Side-chain swaps in a minibinder for a DNA-(apurinic or apyrimidinic site) lyase

The target was a DNA-(apurinic or apyrimidinic site) lyase from the unclassified Microgenomates group.

Target sequence: MRVFGWIKVITNQELDKLNQGLPPDVIDANFSLKYFTDYLARTGRPVKIAITDQNKMGGVGNIYANDALWQAKIHPRRPAKSLNLSEINQLHRALKLVLKLGIKYGGATASDDKFVHTTGLGGKYQEHFLVYEQDGKPCHRCQTIIKKIRLAGRGTYYCPHCQPLS

Starting binder sequence: QDLVDEYERIVLAALDERFDRPSEDRRELRRVLEELFAEVREEVEELEEEGDPDEARQYLEDSVEIMLDFLASQ

This is the structural model for those sequences.
Amino acid sequence: MRVFGWIKVITNQELDKLNQGLPPDVIDANFSLKYFTDYLARTGRPVKIAITDQNKMGGVGNIYANDALWQAKIHPRRPAKSLNLSEINQLHRALKLVLKLGIKYGGATASDDKFVHTTGLGGKYQEHFLVYEQDGKPCHRCQTIIKKIRLAGRGTYYCPHCQPLS
Amino acid sequence: QDLVDEYERIVLAALDERFDRPSEDRRELRRVLEELFAEVREEVEELEEEGDPDEARQYLEDSVEIMLDFLASQ
Repeated sequence: MRVFGWIKVITNQELDKLNQGLPPDVIDANFSLKYFTDYLARTGRPVKIAITDQNKMGGVGNIYANDALWQAKIHPRRPAKSLNLSEINQLHRALKLVLKLGIKYGGATASDDKFVHTTGLGGKYQEHFLVYEQDGKPCHRCQTIIKKIRLAGRGTYYCPHCQPLS
Repeated sequence: QDLVDEYERIVLAALDERFDRPSEDRRELRRVLEELFAEVREEVEELEEEGDPDEARQYLEDSVEIMLDFLASQ
């Protein structure tokens, strides 16, 4: 590597090593069912905390985590290791669904945000929120009123009928 | 393999039933669902190669349930 002044040349091997330290992004193929299953089996943290941990899986912020958990019918406080195989399968697919929708709709502006930048046709995912910031409104599936709790300091939204804690 | 194609047809028919007129939203949702099925096929094939056809079928069925539930909520 030549390091002289302001230009640094990086070999392809050095570039690969920089990428090796990154967790898989949920939208990529390397976020496999096996990776996700192995990860969740190792932690007793609430599942919402586990899926928003950017050191373990990339791309899922508070907005998308809330909607994915509603889609999969999983309560956000469930210990991650308590999920059975079907629940893991459904959450894996729900995460990919909501992130792909988020990309197609250009992201969303969140009230607790730091924000998701809007591009192209504007950030329109907020028009498709399923539970995020819908507390006090009926669940799209069963009409039960959506609840809000706080979890690790973040607003957390769920349907108490569709997403039972047990 | 044939079962993945059959379920994809079912999910795409549900999309057409839910969105009965052509629109940009319908077109975008169709692309999302087709991309998701391509990924589902890869996961199913990997599970089958590891000799676990029951888990492969379960993953396919669970994935289809997520997509049908999503369409029903729209």

All structures and outcomes below were predicted by computation, and none was measured in the laboratory.

Trial 1. Four swaps in the starting binder, the initial reference, were serine 63 to aspartate, isoleucine 66 to methionine, aspartate 69 to tyrosine and glutamine 74 to serine. The variant ranked far lower. On the binder's third helix, Met66 left target Ala72, Gln90, Arg93 and Ala94 for a patch including Leu97 and Leu101. Asp63 paired with target Arg93 and Tyr69 reached target Trp70, but the binder shifted, suggesting that the new contacts came at the expense of the original fit.

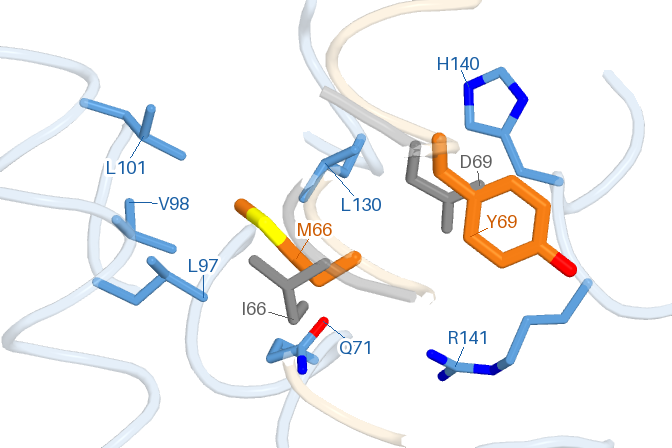
Isoleucine 66 to methionine and aspartate 69 to tyrosine near target Leu97, Leu101 and Arg141, with the old binder overlaid on the new pose (old side chains gray, new orange, target blue). The close-ups each come from a single predicted structure, whose polar contacts are dashed; the discussion ignores those that don't recur across predictions.

Trial 2. Swapping aspartate 25 to proline, valine 40 to isoleucine, glutamine 58 to asparagine and aspartate 69 to glutamate ranked far lower. The longer Glu69 formed a salt bridge with target Arg141, but Ile40 lacked the valine's contact with target Arg93. The binder again moved, and its Val32 and Leu36 lost hold of target Leu101 and Arg93, respectively.

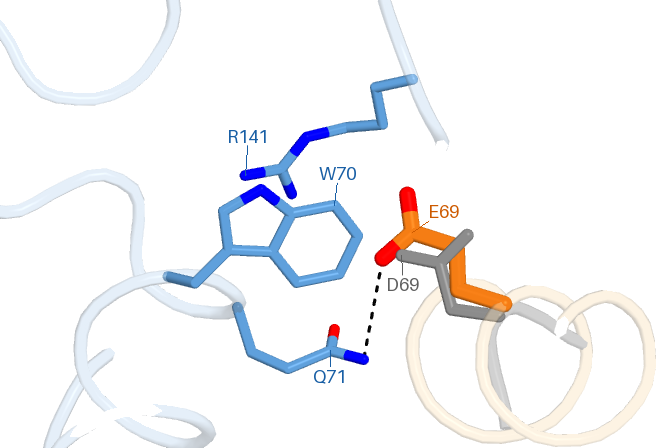
Aspartate 69 to glutamate near target Trp70, Gln71 and Arg141, with the old binder overlaid on the new pose.

Trial 3. With glutamate 39 to leucine, valine 40 to glutamate, aspartate 62 to tyrosine and isoleucine 66 to serine, the design ranked far lower. It could not be placed reliably on the target. In the reference, Glu39 had paired with target Arg93, Lys96 and Lys100, Asp62 had hydrogen-bonded to target Ser86 and Asn89, and Ile66 had nestled against target Ala72 and Ala94. Replacing all three probably removed too many anchors.

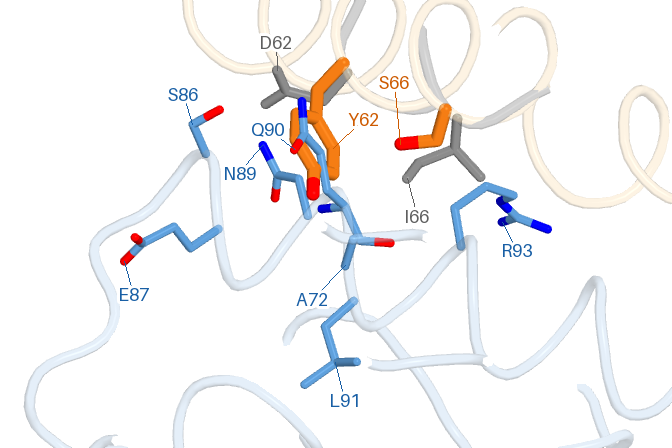
Aspartate 62 to tyrosine and isoleucine 66 to serine, overlaid on the earlier pose near target Ala72, Ser86, Asn89 and Gln90.

Trial 4. The single swap of serine 63 to tryptophan ranked far lower. The serine had rested against target Arg93, and the indole touched both Arg93 and Lys96. Binder Leu36 lost its contacts with those same two residues, so the large ring probably crowded out packing by the second helix.

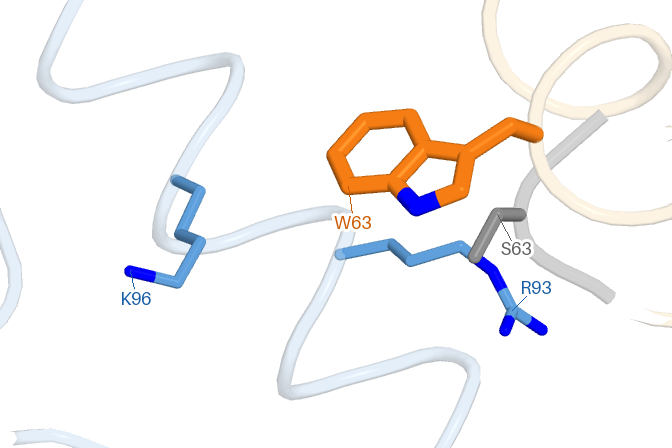
Serine 63 to tryptophan beside target Arg93 and Lys96.

Trial 5. Changing phenylalanine 70 to tyrosine ranked higher, and this design became the reference. The ring, on the third helix, kept its contacts with target Gln71, Leu97 and Leu101 and added Leu130. No hydrogen bond appeared for the hydroxyl, so the benefit may have come from fuller coverage of this leucine patch, despite a lost salt bridge between binder Glu39 and target Lys96.

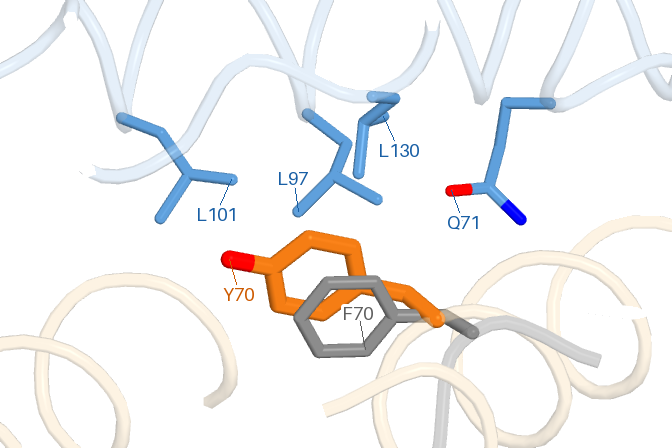
Phenylalanine 70 to tyrosine among target Gln71, Leu97, Leu101 and Leu130.

Trial 6. A variant combining glutamate 35 to alanine, glutamate 42 to glutamine, glutamate 43 to aspartate and aspartate 62 to isoleucine ranked far lower. Ala35 gave up salt bridges to target Lys100 and Lys104. Ile62 still touched target Asn89 and Gln90, but could not replace the aspartate's hydrogen bonds to them and Ser86. These polar losses plausibly outweighed a new pairing of Asp43 with target Arg93.

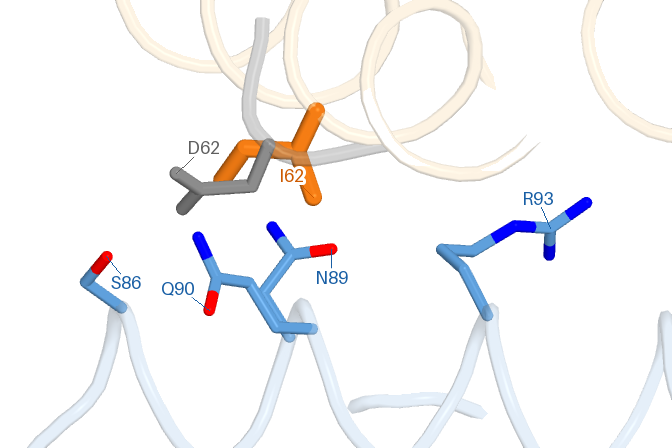
Aspartate 62 to isoleucine near target Ser86, Asn89, Gln90 and Arg93.

Trial 7. Aspartate 25 to asparagine, glutamate 39 to asparagine, tyrosine 59 to phenylalanine and aspartate 62 to glutamate together ranked far lower. No dependable binding mode emerged. The swaps removed a charge facing target Arg93 and Lys100, deleted the hydroxyl from a tyrosine bonded to target His92 and Arg93, and lengthened the acid beside target Ser86 and Asn89. Their individual effects could not be separated.

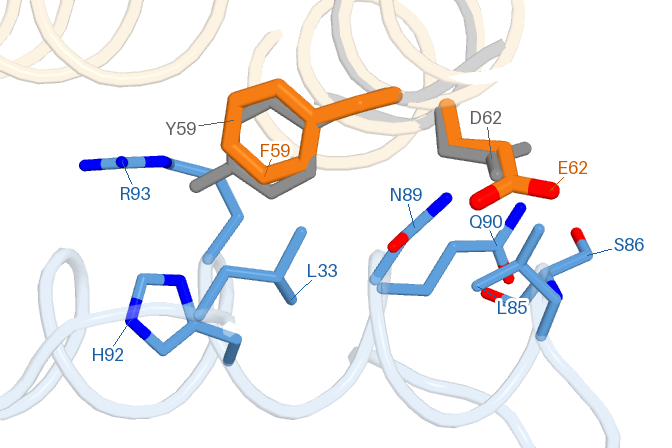
Tyrosine 59 to phenylalanine and aspartate 62 to glutamate, overlaid on the earlier pose near target Ser86, Asn89, His92 and Arg93.

Trial 8. Swapping glutamate 28 to isoleucine, arginine 31 to glutamate, valine 40 to leucine and serine 73 to threonine ranked higher, and all four were carried into the new reference. Three marginal positions became engaged: Ile28 lay against target Lys104 and Tyr105, Glu31 formed a salt bridge with Lys104, and Thr73 met target Trp70 and Arg141. Leu40 only grazed target Arg93, whose salt bridge passed from binder Glu39 to Glu43. Added contact at both ends of the interface may explain the gain, though no swap could be credited alone.

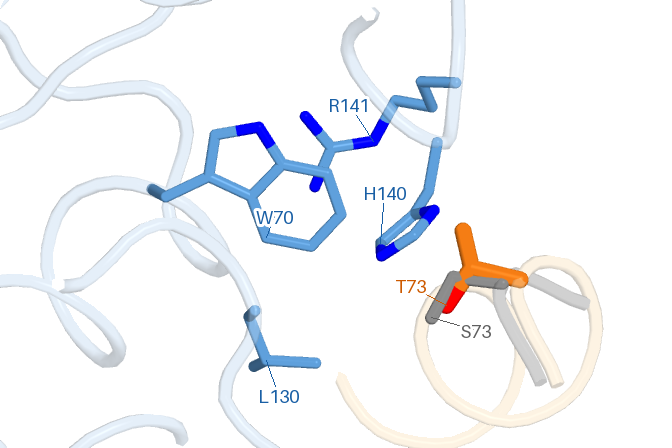
Serine 73 to threonine near target Trp70, His140 and Arg141.

Trial 9. The ranking was essentially unchanged by glutamate 45 to aspartate, glutamate 48 to glutamine, glutamate 49 to alanine and tyrosine 59 to asparagine, so the reference stayed. The first three positions lay outside the interface. Asn59 still touched target Leu33 and Asn89 but lacked the tyrosine's hydrogen bonds to target His92 and Arg93, suggesting that those bonds were dispensable.

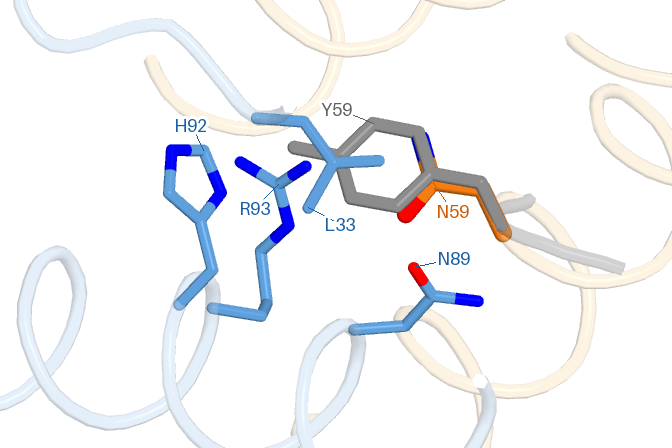
Tyrosine 59 to asparagine near target Leu33, Asn89, His92 and Arg93.

Trial 10. Isoleucine 28 to glutamate, glutamate 35 to aspartate, aspartate 62 to isoleucine and tyrosine 70 to serine gave a design that ranked far lower. Glu28 lost target Tyr105, and the shorter Asp35 no longer bridged to target Lys100 and Lys104. Ile62 again forfeited hydrogen bonds, while Ser70 was apparently too small to cover the target's leucine patch. Any of these losses could have contributed.

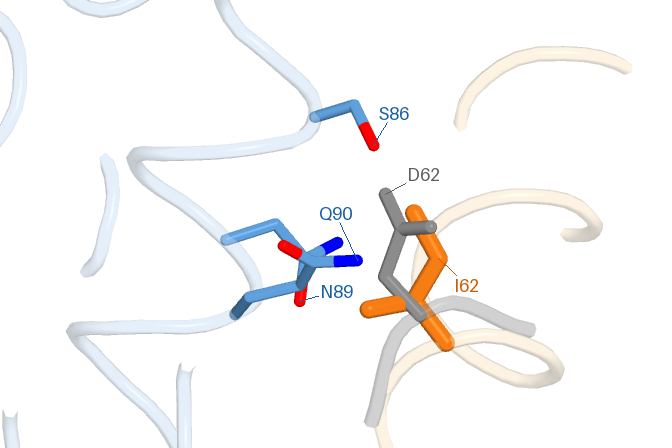
Aspartate 62 to isoleucine beside target Ser86, Asn89 and Gln90.

Trial 11. When isoleucine 28 to asparagine, leucine 36 to glutamate, glutamate 39 to serine and leucine 40 to aspartate were combined, the design ranked lower. Glu36 and Asp40 both paired with target Arg93, and Glu36 took over the bridge to target Lys100 from position 39. However, the leucine's packing against target Lys96 and Leu97 disappeared, as did position 28's contact with target Tyr105. Extra charge pairs seemed a poor substitute for nonpolar contact.

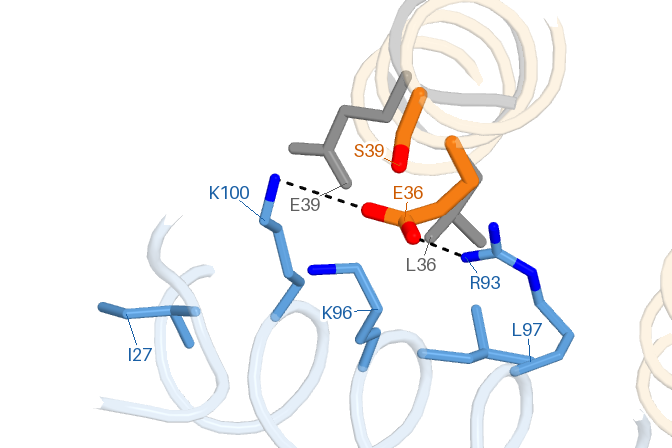
Leucine 36 to glutamate and glutamate 39 to serine near target Arg93, Lys96, Leu97 and Lys100.

Trial 12. Glutamate 31 to lysine ranked level with the reference and was not kept. Reversing the charge broke the salt bridge with target Lys104, leaving only a glancing contact. That bridge therefore appeared to add little, making it an unlikely main source of the gain in trial 8.

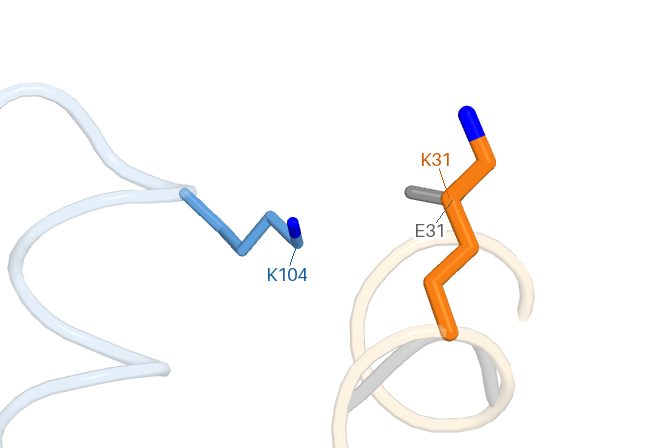
Glutamate 31 to lysine near target Lys104.

Trial 13. Shortening glutamate 49 to aspartate made no appreciable difference to the ranking, and the reference stood. Neither acid, late in the second helix, made a lasting contact with the target.

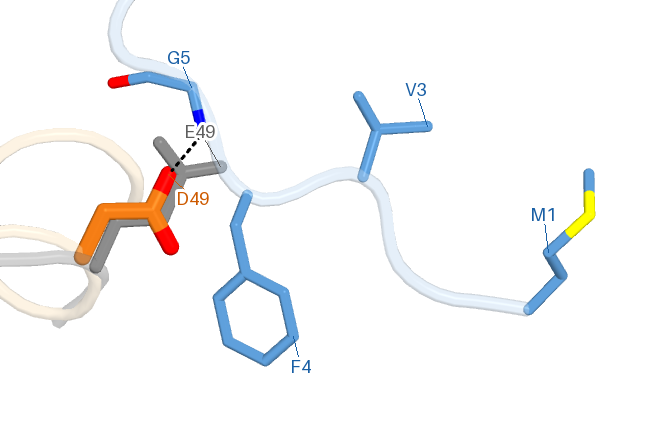
Glutamate 49 to aspartate, shown with target Met1, Val3, Phe4 and Gly5.

Trial 14. The swap of glutamate 42 to aspartate ranked about the same and was not adopted. Although next to the interacting Glu43 on the binder, this position did not engage the target with either side chain.

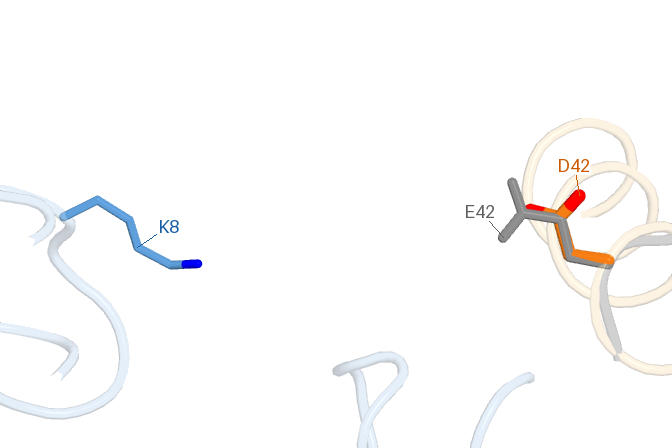
Glutamate 42 to aspartate, shown with target Lys8.

Trial 15. Together, aspartate 25 to asparagine, glutamate 31 to phenylalanine, tyrosine 59 to threonine and tyrosine 70 to tryptophan ranked lower. Asn25 preserved the hydrogen bond to target Tyr105, but Thr59 retained only target Leu33, and Trp70 missed target Leu130 despite its size. Phe31 leaned on target Lys104, which lost its contacts with binder Val32 and Glu35. The larger rings may have disturbed the fit.

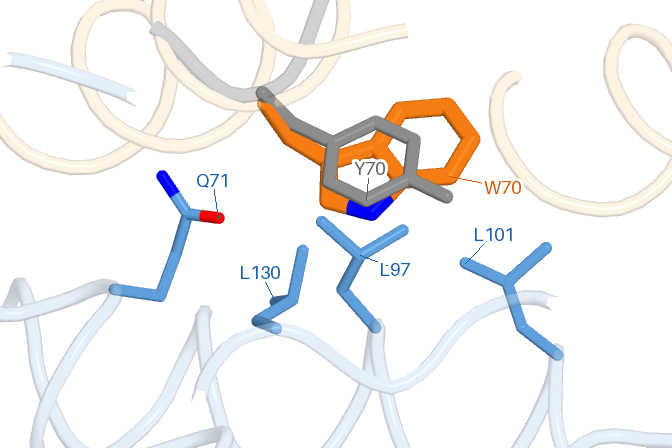
Tyrosine 70 to tryptophan near target Gln71, Leu97, Leu101 and Leu130.

Trial 16. A design with glutamate 45 to aspartate, glutamate 49 to alanine, tyrosine 59 to leucine and glutamate 65 to alanine ranked alongside the reference without replacing it. Leu59, like asparagine before it, kept contact with target Leu33 and Asn89 without the tyrosine's hydrogen bonds. Ala65 lost a hydrogen bond to target Gln90 at no evident cost, and the other two positions remained clear of the target.

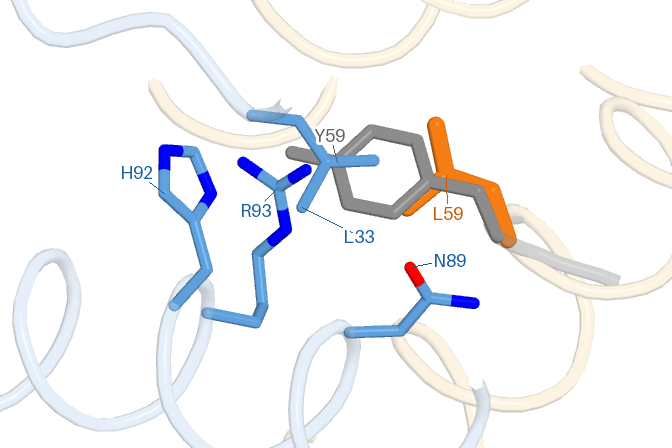
Tyrosine 59 to leucine near target Leu33, Asn89, His92 and Arg93.

Trial 17. Lengthening aspartate 25 to glutamate left the ranking about where it was, and the reference was retained. The glutamate only brushed target Tyr105 and His128, so the aspartate's hydrogen bond to Tyr105 was probably a minor contribution.

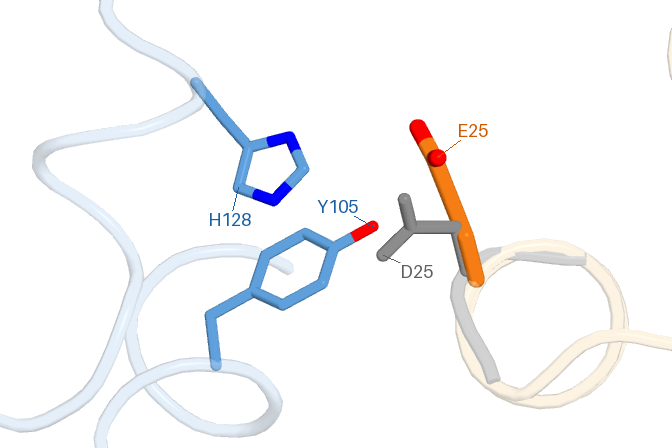
Aspartate 25 to glutamate near target Tyr105 and His128.

Trial 18. The combination of aspartate 25 to proline, leucine 29 to aspartate, glutamate 31 to glutamine and glutamate 43 to lysine ranked far lower. Asp29 and the backbone of Pro25 hydrogen-bonded to target Tyr105, but the salt bridges from position 31 to target Lys104 and from position 43 to target Arg93 vanished. Since the former had proved expendable, likelier causes were the charge reversal near Arg93, the acid near target Leu101, or a proline-distorted helix.

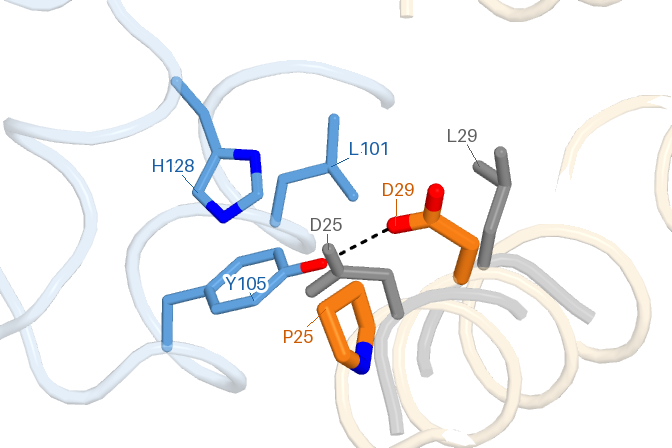
Aspartate 25 to proline and leucine 29 to aspartate near target Leu101, Tyr105 and His128.

Trial 19. Glutamate 42 to arginine ranked on a par with the reference and was not kept. Neither residue held a contact with the target, consistent with an exposed position that tolerated either charge.

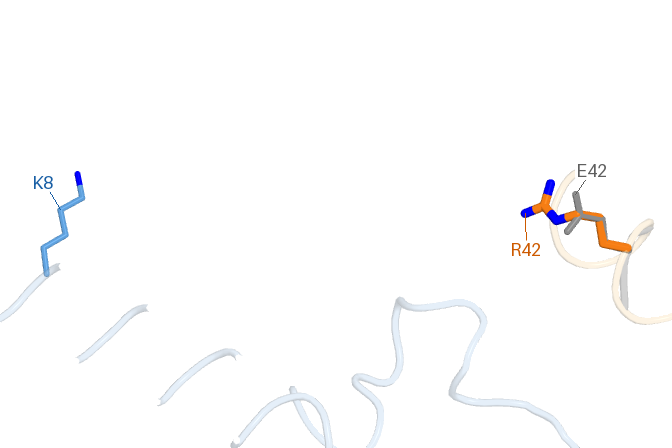
Glutamate 42 to arginine, shown with target Lys8.

The best design was that of trial 8, which ranked far higher than the start and had a confidently predicted interface. It carried Ile28, Glu31, Leu40, Tyr70 and Thr73.

Final binder sequence: QDLVDEYERIVLAALDERFDRPSEDRRILREVLEELFAELREEVEELEEEGDPDEARQYLEDSVEIMLDYLATQ

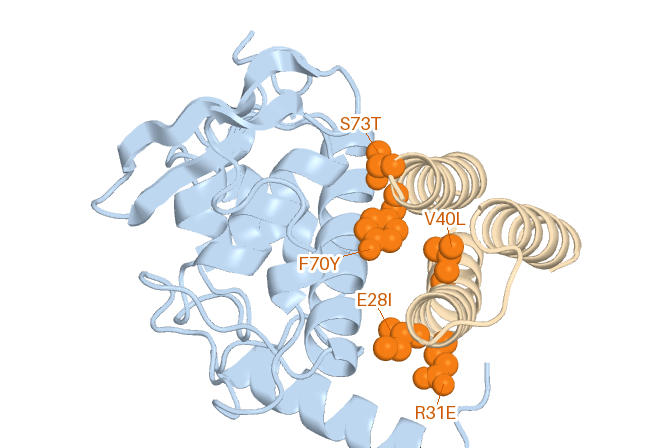
The whole final complex, with the target pale blue, the binder pale orange and side chains that differ from the start as orange spheres.

The predictions favored two binder helices presenting a nonpolar core bordered by acids. That core comprised Val32 and Leu36 against the target stretch from Lys96 to Lys104, Ile66 against target Ala72 and Ala94, and Tyr70 over target Leu97, Leu101 and Leu130. Tyrosine at 70 was the only gain shown in isolation. Ile28 and Thr73 extended the surface to target Tyr105 and Trp70 as part of a favorable group.

Among polar binder residues, the predictions favored Asp62 for hydrogen bonds to target Ser86 and Asn89, and glutamates at 35, 39 and 43 for target Lys100, Lys104 and Arg93. Every variant replacing one of these ranked lower, though always alongside other swaps. Position 59 accepted tyrosine, asparagine or leucine, each touching target Leu33 and Asn89, while positions 25, 31, 42, 45, 48, 49 and 65 showed some latitude.

The predictions most clearly disfavored bulk at binder position 63, where a small serine left room for target Arg93. They also argued against trading core packing for extra salt bridges, or accepting new contacts that pulled the binder out of position.